A histidine on a strand of the target, a STAS domain-containing protein from Nitrospirota, marked the place where the CDR2 and CDR3 loops of a nanobody converged. All structures and outcomes here were computed, so any gain or loss in binding is a prediction rather than a measurement.

The target, possibly one domain of a longer protein: MMTEPSGTNTPQAQAENPRHLAPIGDLSIFEAGEFKEALVKLMANEGLVSLDLSNVDRVDTAAIQLMLAARKQARMLVMGIPEDLQDKLKQLGFTGQLSE

The starting nanobody: AVQLQASGGGFVQPGGSLRLSCAASGFTFSRALMGWFRQAPGKEREFVSAINAGDGNTYYADSVKGRFTISRDNSKNTVYLQMNSLRAEDTATYYCARFGKYAILGDGAEYYVDVWGQGTQVTVSS

A model of the two together, with the target as the first chain:
């Protein structure tokens, strides 16, 4: 659920630096707790946020579920999705659900 | 050992320019989030700029937007800070930094610096 706007413009004409998270390395079940905490911090403020996956290596189903849940809760631009992850999303039936 | 070595500081008149360099070693530089902080005498160290490893997105403190430009050269393991239109309030020791894996940049940033470089002094005086 999006928080209600409190008299501010939803798109900021001058906002060129959304809150940004760019994890590096593996996003597996072993990292899921830390990754979840990072996603919660990323979404703590209102507005557009971005998640850059171009430097991740392995992404398992736990991390995918966390990212899908985050996209439902916030305006999140997900970028740099590696080809391996794109293929995995397709195989799991989530084609387009992370990038769109 | 992980090392960050900053250089390029000096004395400059207001309105002048300086370019800082930070040479990195001991880690995979091309995959690191890098940035610059500064500390004036008697003040807390503050964020200046950051550059992402991925598509190279850049982030700036409001006080330096439009005047400072961060960049990186992955072939030289070096991050740069081009400082233009310098003001007296830019006088500080400037520190190169490597951010932790889950640093959040941009508006309302939350920084976890895991490696600090030694500083280089920038003095802006008429």
């Amino acid at each position: 659920m999006m928080t209600e706007p409190s008299g501010t413009n939803t798109p900021q004409a001058q906002a060129e630096n959304p809150r940004h998270l760019a994890p590096i390395g593996d996003l597996s079940i072993f990292e899921a707790g830390e990754f979840k905490e990072a996603l919660v911090k990323l979404m703590a403020n209102e507005g557009l946020v971005s998640l850059d996956l171009s430097n991740v290596d392995r992404v398992d189903t736990a991390a995918i579920q966390l990212m899908l849940a985050a996209r439902k809760q916030a305006r999140m631009l997900v970028m740099g999705i590696p080809e391996d992850l794109q293929d995995k999303l397709k195989q799991l039936g989530f084609t387009g659900q992370l990038s769109e | 050992a992980v090392q960050l070595q900053a250089s390029g500081g000096g004395f400059v008149q207001p309105g002048g320019s300086l370019r800082l360099s930070c040479a990195a070693s001991g880690f995979t530089f091309s995959r690191a989030l890098m940035g610059w902080f500064r500390q004036a005498p008697g003040k807390e160290r503050e964020f200046v700029s950051a550059i992402n490893a991925g598509d190279g997105n850049t982030y700036y403190a409001d006080s330096v937007k439009g005047r400072f430009t961060i960049s990186r050269d992955n072939s030289k393991n070096t991050v740069y800070l081009q400082m233009n239109s310098l003001r007296a309030e830019d006088t500080a020791t400037y520190y190169c930094a490597r951010f932790g894996k889950y640093a959040i940049l941009g508006d309302g940033a939350e920084y976890y610096v895991d490696v600090w470089g030694q500083g280089t002094q920038v003095t802006v005086s008429s």

Numbering runs sequentially along each chain and follows no antibody convention. The histidine, target H20, hydrogen-bonded to binder Y59 in CDR2 and, backbone to backbone, to binder L105 in CDR3. Other CDR3 residues lay against the target's helical surface around E34, F35, A38 and K41 and reached its loop at I24 and D26. In CDR1, binder R31 formed a salt bridge with target D57. Each step made one or more mutations in the current lead, the best design up to that point, which at first was the starting nanobody.

Step 1 made I104→N + G106→Y in CDR3, and the design ranked far worse. I104 had rested against target R19, K41 and L42, while G106 only grazed target N17 and P18. The variant could not be placed reliably on the target. A polar amide may have been a poor substitute for a hydrophobic side chain, or tyrosine may have restricted a bend that glycine allowed.

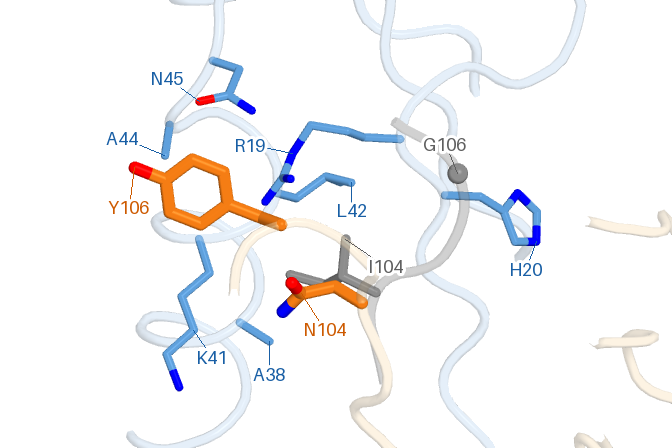
Binder I104→N + G106→Y, overlaid on the earlier pose near target R19, K41 and L42, with old side chains gray, new ones orange and target residues blue. Each close-up shows one of several predicted models, with close polar atoms joined by dashes; the text counts only contacts that most of the models share.

Step 2, Y59→D + L105→F + A109→L, also ranked far worse. In CDR2 it removed the tyrosine bonded to target H20. In CDR3 it enlarged L105, whose backbone paired with that histidine, and A109, which brushed target R19. No dependable complex emerged. Phenylalanine can make the same backbone bond as leucine, so the old contacts did not reveal which mutation did the damage.

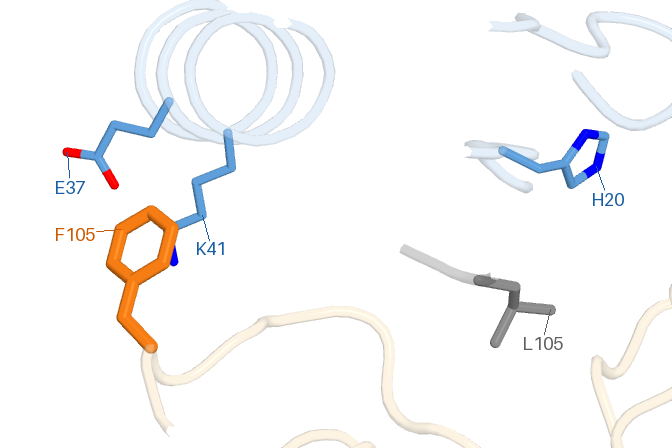
Binder L105→F, overlaid on the earlier pose, with target H20, E37 and K41.

With A103→Y + Y112→K, both in CDR3, step 3 ranked far worse than the current lead. A103 had made slight contact with target H20 and L21, and Y112 had no consistent partner. The variant's binding position was uncertain. An aromatic ring so close to the target's strand may have lacked room, although this pair alone could not show that.

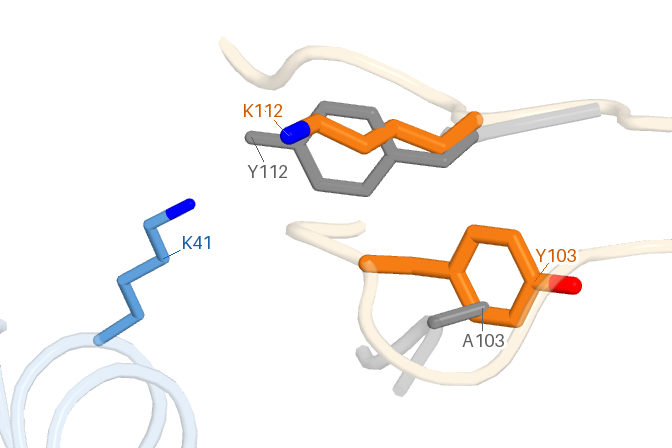
Binder A103→Y + Y112→K on the earlier pose, with target K41.

Step 4 combined Y102→N + G106→R in CDR3 and ranked far worse. The ring of Y102 had nestled among target L21, P23, E34, F35 and A38, a largely nonpolar patch formed by strand and helix. No trustworthy arrangement was found for the variant. Asparagine was probably too small and polar to cover that patch, though the arginine replacing glycine may have contributed.

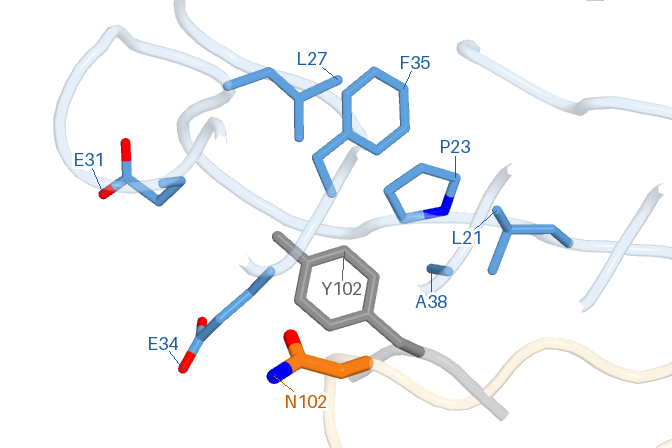
Binder Y102→N on the earlier pose, among target L21, P23, E34, F35 and A38.

K101→F + Y102→N, in step 5, ranked far worse as well. K101, next to the tyrosine in CDR3, had hydrogen-bonded to the backbone of target I24 and D26 and leaned on I24. Lysine can donate bonds to backbone carbonyls, which a phenyl ring cannot. The pair thus plausibly removed a polar anchor and a nonpolar one together, and the model gave no clear placement.

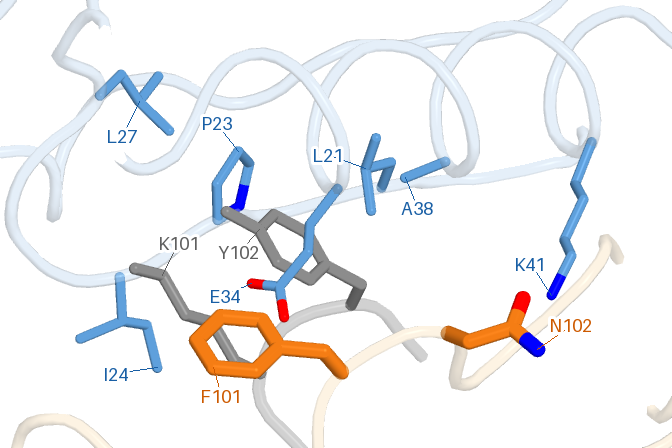
Binder K101→F + Y102→N, superimposed on the earlier pose beside target P23, I24, L27 and E34.

Step 6 made A103→Y alone, and the result ranked far worse. The light contact with target H20 and L21 gave way to an unresolved binding mode, so this mutation was enough to cause a loss like that of step 3. A residue with little contact need not have free space around it. Here alanine's small size probably let CDR3 lie close to the strand.

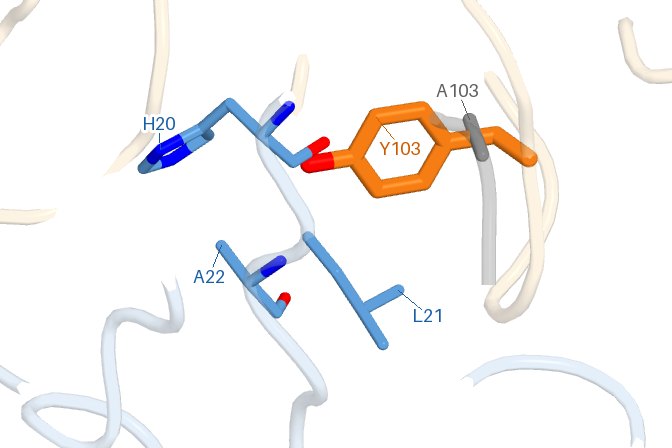
Binder A103→Y on the earlier pose, next to target H20, L21 and A22.

In step 7, N57→W + K101→F + G106→Y ranked far worse. Binder N57 in CDR2 had lacked a regular partner, and G106 sat lightly against target N17 and P18. Losing the bonds from K101 to the target's loop was the most obvious suspect, but with three new aromatic side chains and no credible complex, the cause stayed open.

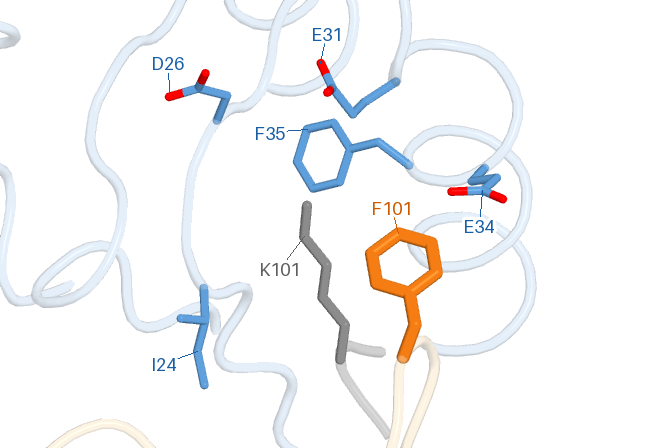
Binder K101→F, overlaid on the earlier pose near target I24, D26 and E31.

Step 8, the single CDR3 mutation E110→Q, ranked worse, a plain drop but smaller than the earlier ones. E110 had formed a salt bridge with target R19 and lain against target K41. Glutamine kept the shape and gave up the charge, and the variant's placement became doubtful. This suggested that an acidic side chain suited that basic corner of the target.

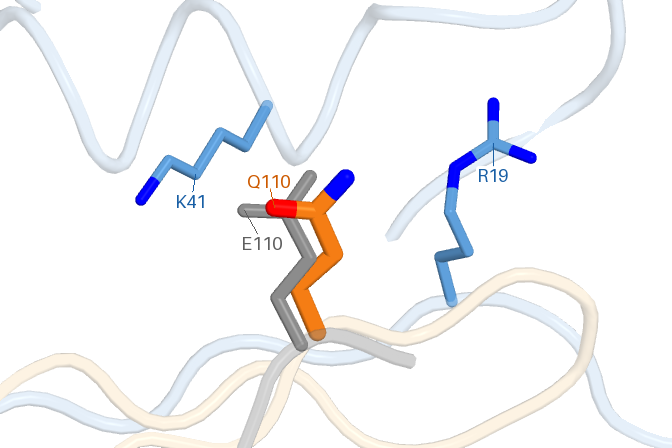
Binder E110→Q with target R19 and K41.

Step 9 brought K101→R + A103→Q into CDR3 and ranked far worse. Neither the bonds to the backbone of target I24 and D26 nor the contact with target H20 and L21 could be followed in the uncertain complex. Keeping a positive charge at 101 did not rescue the pair. Arginine's broader tip may have fitted poorly, or glutamine may have crowded position 103 as tyrosine seemed to.

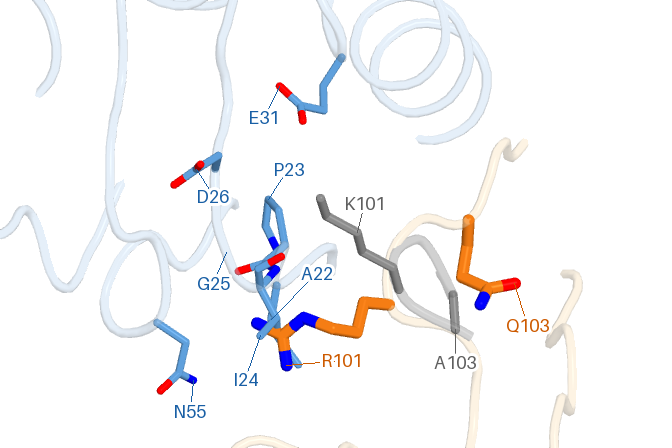
Binder K101→R + A103→Q on the earlier pose, along target A22, P23, I24, G25 and D26.

Y102→S, alone in step 10, ranked far worse. Serine retained a hydroxyl but lacked the ring that had covered target L21, P23, F35 and A38, and the nanobody no longer had a well-defined position. With no accompanying mutation, this step showed that the side chain at 102 mattered, most likely for the nonpolar surface it buried.

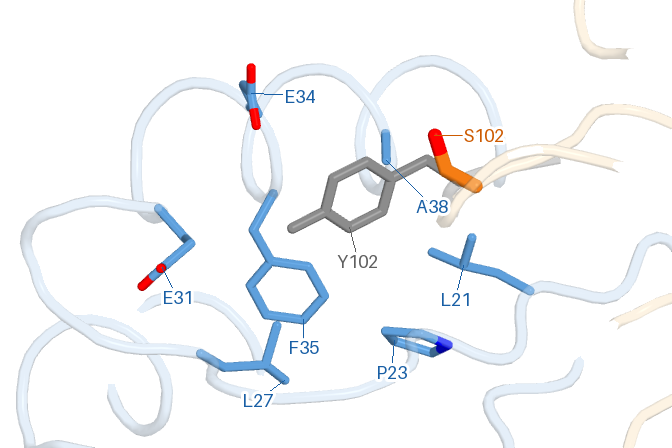
Binder Y102→S, superimposed on the earlier pose, with target L21, P23, F35 and A38.

Step 11 joined Y102→R + A109→L + E110→Q, all in CDR3, and ranked far worse. It put a charge where the tyrosine had met the nonpolar patch, added bulk near target R19 and neutralized that arginine's salt-bridge partner. The resulting complex was too uncertain for its contacts to be interpreted. E110→Q had already been harmful alone, and losing the ring probably added to the cost.

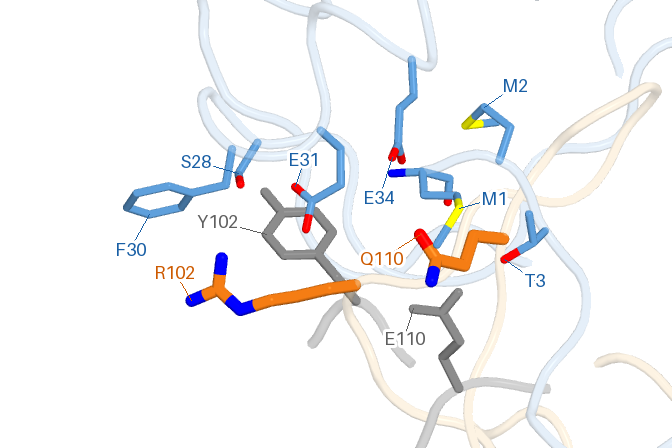
Binder Y102→R + E110→Q with target M1, M2, T3, S28, F30, E31 and E34.

The design from step 12, K101→I, ranked far worse. Isoleucine might have preserved nonpolar contact with target I24, but its side chain could not hydrogen-bond to the backbone there or at D26, and no reliable binding mode was found. This CDR3 position appeared to need lysine's reach and polar tip, a reading consistent with the earlier phenylalanine and arginine variants.

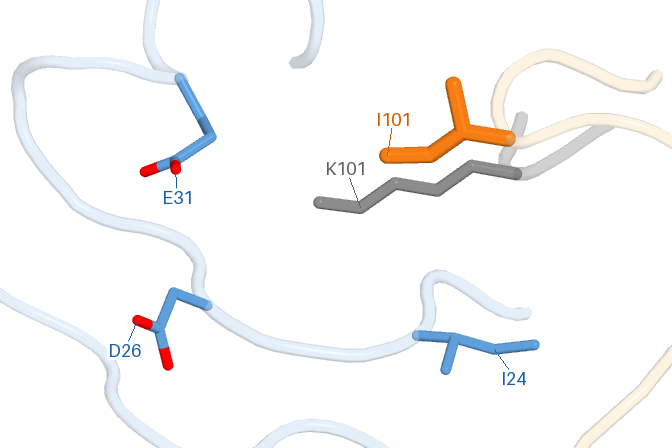
Binder K101→I on the earlier pose, beside target I24, D26 and E31.

Step 13 made A53→S + Y102→F, which ranked better and became the current lead. In CDR2, A53 had only skimmed target N55, whereas serine hydrogen-bonded to it. In CDR3, phenylalanine kept the tyrosine's contacts with target L21, P23, E34, F35 and A38 and also reached L27. The ring therefore seemed to be what the patch needed, with the hydroxyl dispensable. Either mutation could have produced the gain, and both were carried forward.

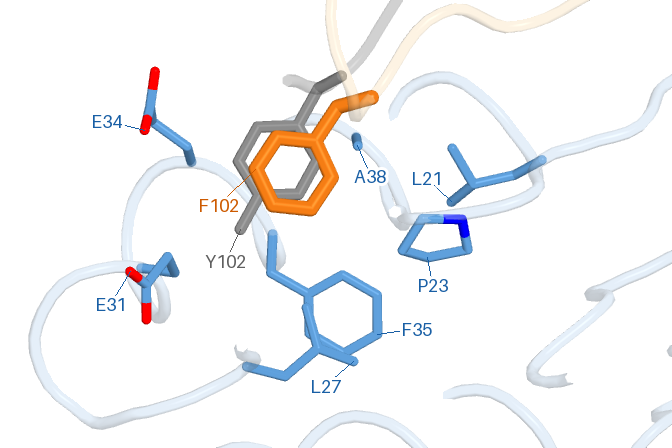
Binder Y102→F among target L21, P23, L27, E34, F35 and A38.

N52→V in CDR2, step 14, ranked about the same and was not kept. In the current lead, binder N52 hydrogen-bonded to target H20, while valine made only glancing contact with it. The bond apparently contributed little, as can happen when water would satisfy the same polar groups about as well.

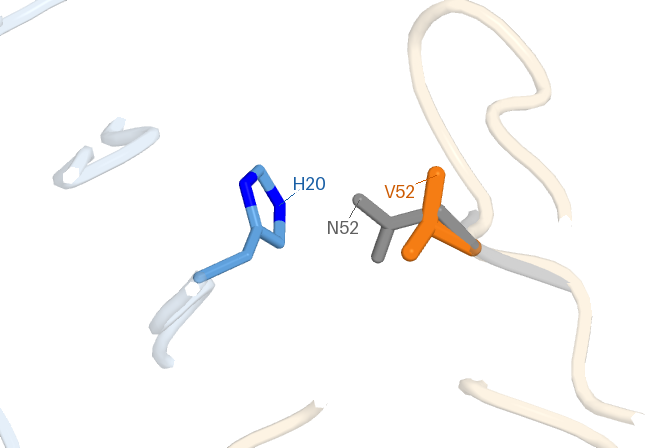
Binder N52→V beside target H20, with the previous binder overlaid on the new pose.

Step 15, F102→E + I104→R + G106→P, ranked far worse. F102 had occupied the nonpolar patch, and I104 had lain against target R19, L21, K41 and L42. Both CDR3 positions became charged, proline constrained the backbone nearby, and the variant could not be positioned with confidence. The cost of burying charges was a likely cause, though the mutations were not separated.

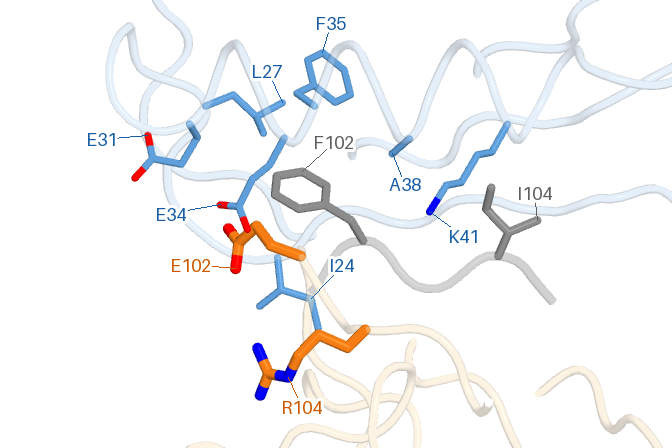
Binder F102→E + I104→R on the earlier pose, with target L27, E34, F35, A38 and K41.

Step 16 changed one CDR3 residue, I104→L, and the design ranked far better, becoming the current lead. Leucine stayed against target L21, K41 and L42 but exchanged R19 for P18, and the nanobody shifted. Binder R31 and N52 gained hydrogen bonds to target N55. Meanwhile, binder N52 lost its bond to target H20, binder K101 its packing against target I24, and binder D107 its backbone pairing with target N17. Leucine branches one carbon farther from the backbone than isoleucine, and that shape may have let the whole interface settle differently. The local contacts alone did not explain so large a gain.

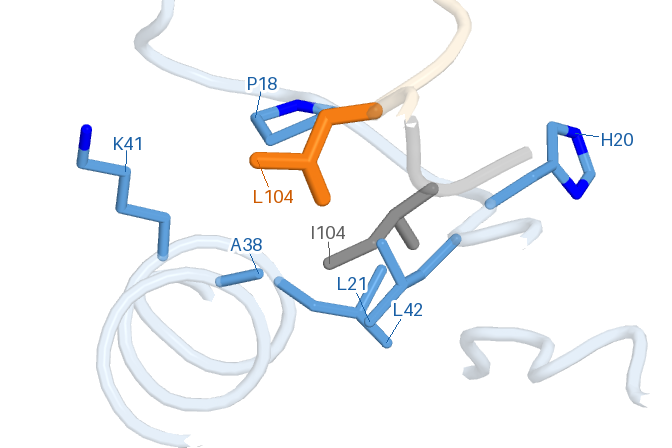
Binder I104→L near target P18, L21, K41 and L42, with the previous binder overlaid on the new pose.

In step 17, L33→A + G54→R ranked far worse. In CDR1, L33 had grazed target A22 and I24, and alanine kept only the touch on I24. In CDR2, G54 had brushed target S54, whereas arginine lay against target D57, bonded to it through its own backbone and formed a salt bridge with target D84. The nanobody moved, however, and hydrogen bonds were lost from binder R31 to target N55 and from binder N52 to target D52. The arginine's attractive new contacts may have drawn the loops out of a better arrangement.

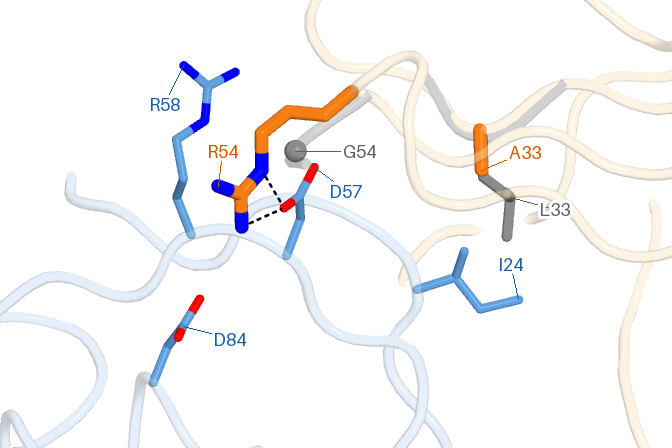
Binder L33→A + G54→R with target I24, D57, R58 and D84, the previous binder overlaid on the new pose.

Step 18, L33→A + N52→L + D107→P, ranked better, and all three mutations were kept. Alanine in CDR1 again just reached target I24. In CDR2, binder N52 had hydrogen-bonded to target D52, S54 and N55, and leucine instead rested against target A22 and D52. In CDR3, D107 had skimmed target Q14, N17 and P18, while proline settled against target E16. As the nanobody shifted, binder A103 met target A22, binder Y112 met target P18, and the backbone of binder S53 bonded to target N55, although binder R31 lost its bonds there. Added nonpolar contact and a stiffer CDR3 may have outweighed the lost bonds, but no mutation could be credited alone. The presence of L33→A here also pointed to G54→R as the likelier problem in step 17.

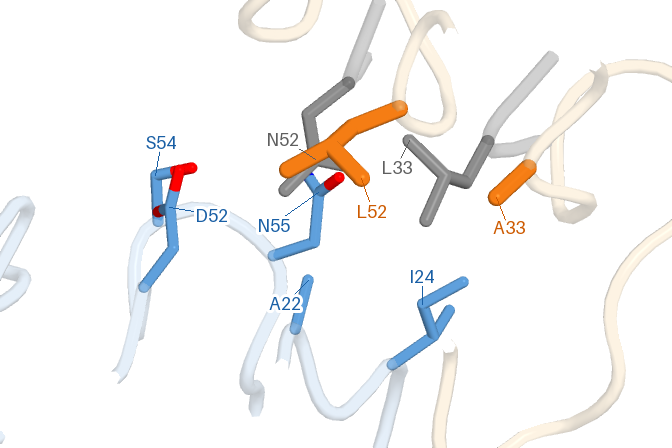
Binder N52→L + L33→A with target A22, I24, D52, S54 and N55.

The design from step 18 was the best overall. It carried L33→A + N52→L + A53→S + Y102→F + I104→L + D107→P, ranked far better than the starting nanobody and had a confidently predicted interface.

Its sequence: AVQLQASGGGFVQPGGSLRLSCAASGFTFSRAAMGWFRQAPGKEREFVSAILSGDGNTYYADSVKGRFTISRDNSKNTVYLQMNSLRAEDTATYYCARFGKFALLGPGAEYYVDVWGQGTQVTVSS

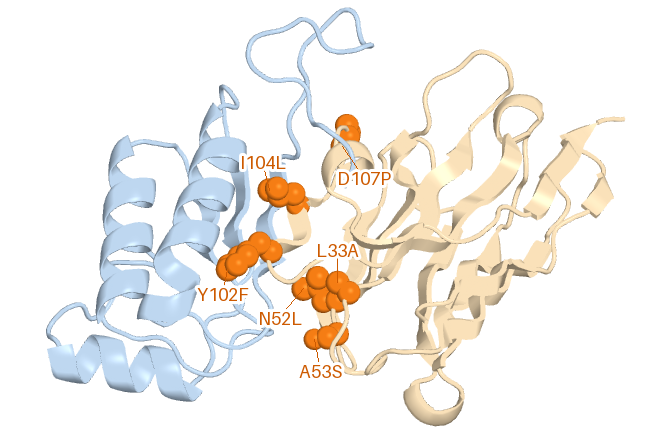
The whole final complex, with the target pale blue, the binder pale orange and side chains that differ from the start as orange spheres.

Against this target, the predictions favored an interface centered on binder positions 101 to 105. They preferred lysine at 101 to bond with the backbone of target I24 and D26, and an aromatic ring at 102 to cover target P23, L27, F35 and A38. Position 103 did best as a small alanine, and 104 as leucine against target P18, L21 and K41. In the final model this stretch also paired backbone to backbone with the target at R19, H20, A22 and I24, which may explain its sensitivity to side-chain shape.

Around that core, the favored design had R31 in a salt bridge with target D57, leucine at 52 against target A22, serine at 53 bonded to target N55, and proline at 107 beside target E16. Binder N57 and Y59 bonded to target D52, and Y59 also lay against target H20 and M79. None of these supporting residues was shown to help on its own.

The predictions argued against removing the ring at 102, putting a hydrophobic side chain at 101 or adding bulk at 103. Neutralizing binder E110 was unfavorable in the starting design, although its salt bridge was absent from the final interface. Replacements of binder G54 and G106 fared badly but were only tried in combinations. The designs that ranked better kept the chemical character of the CDR3 core while refining its shape and the contacts around it.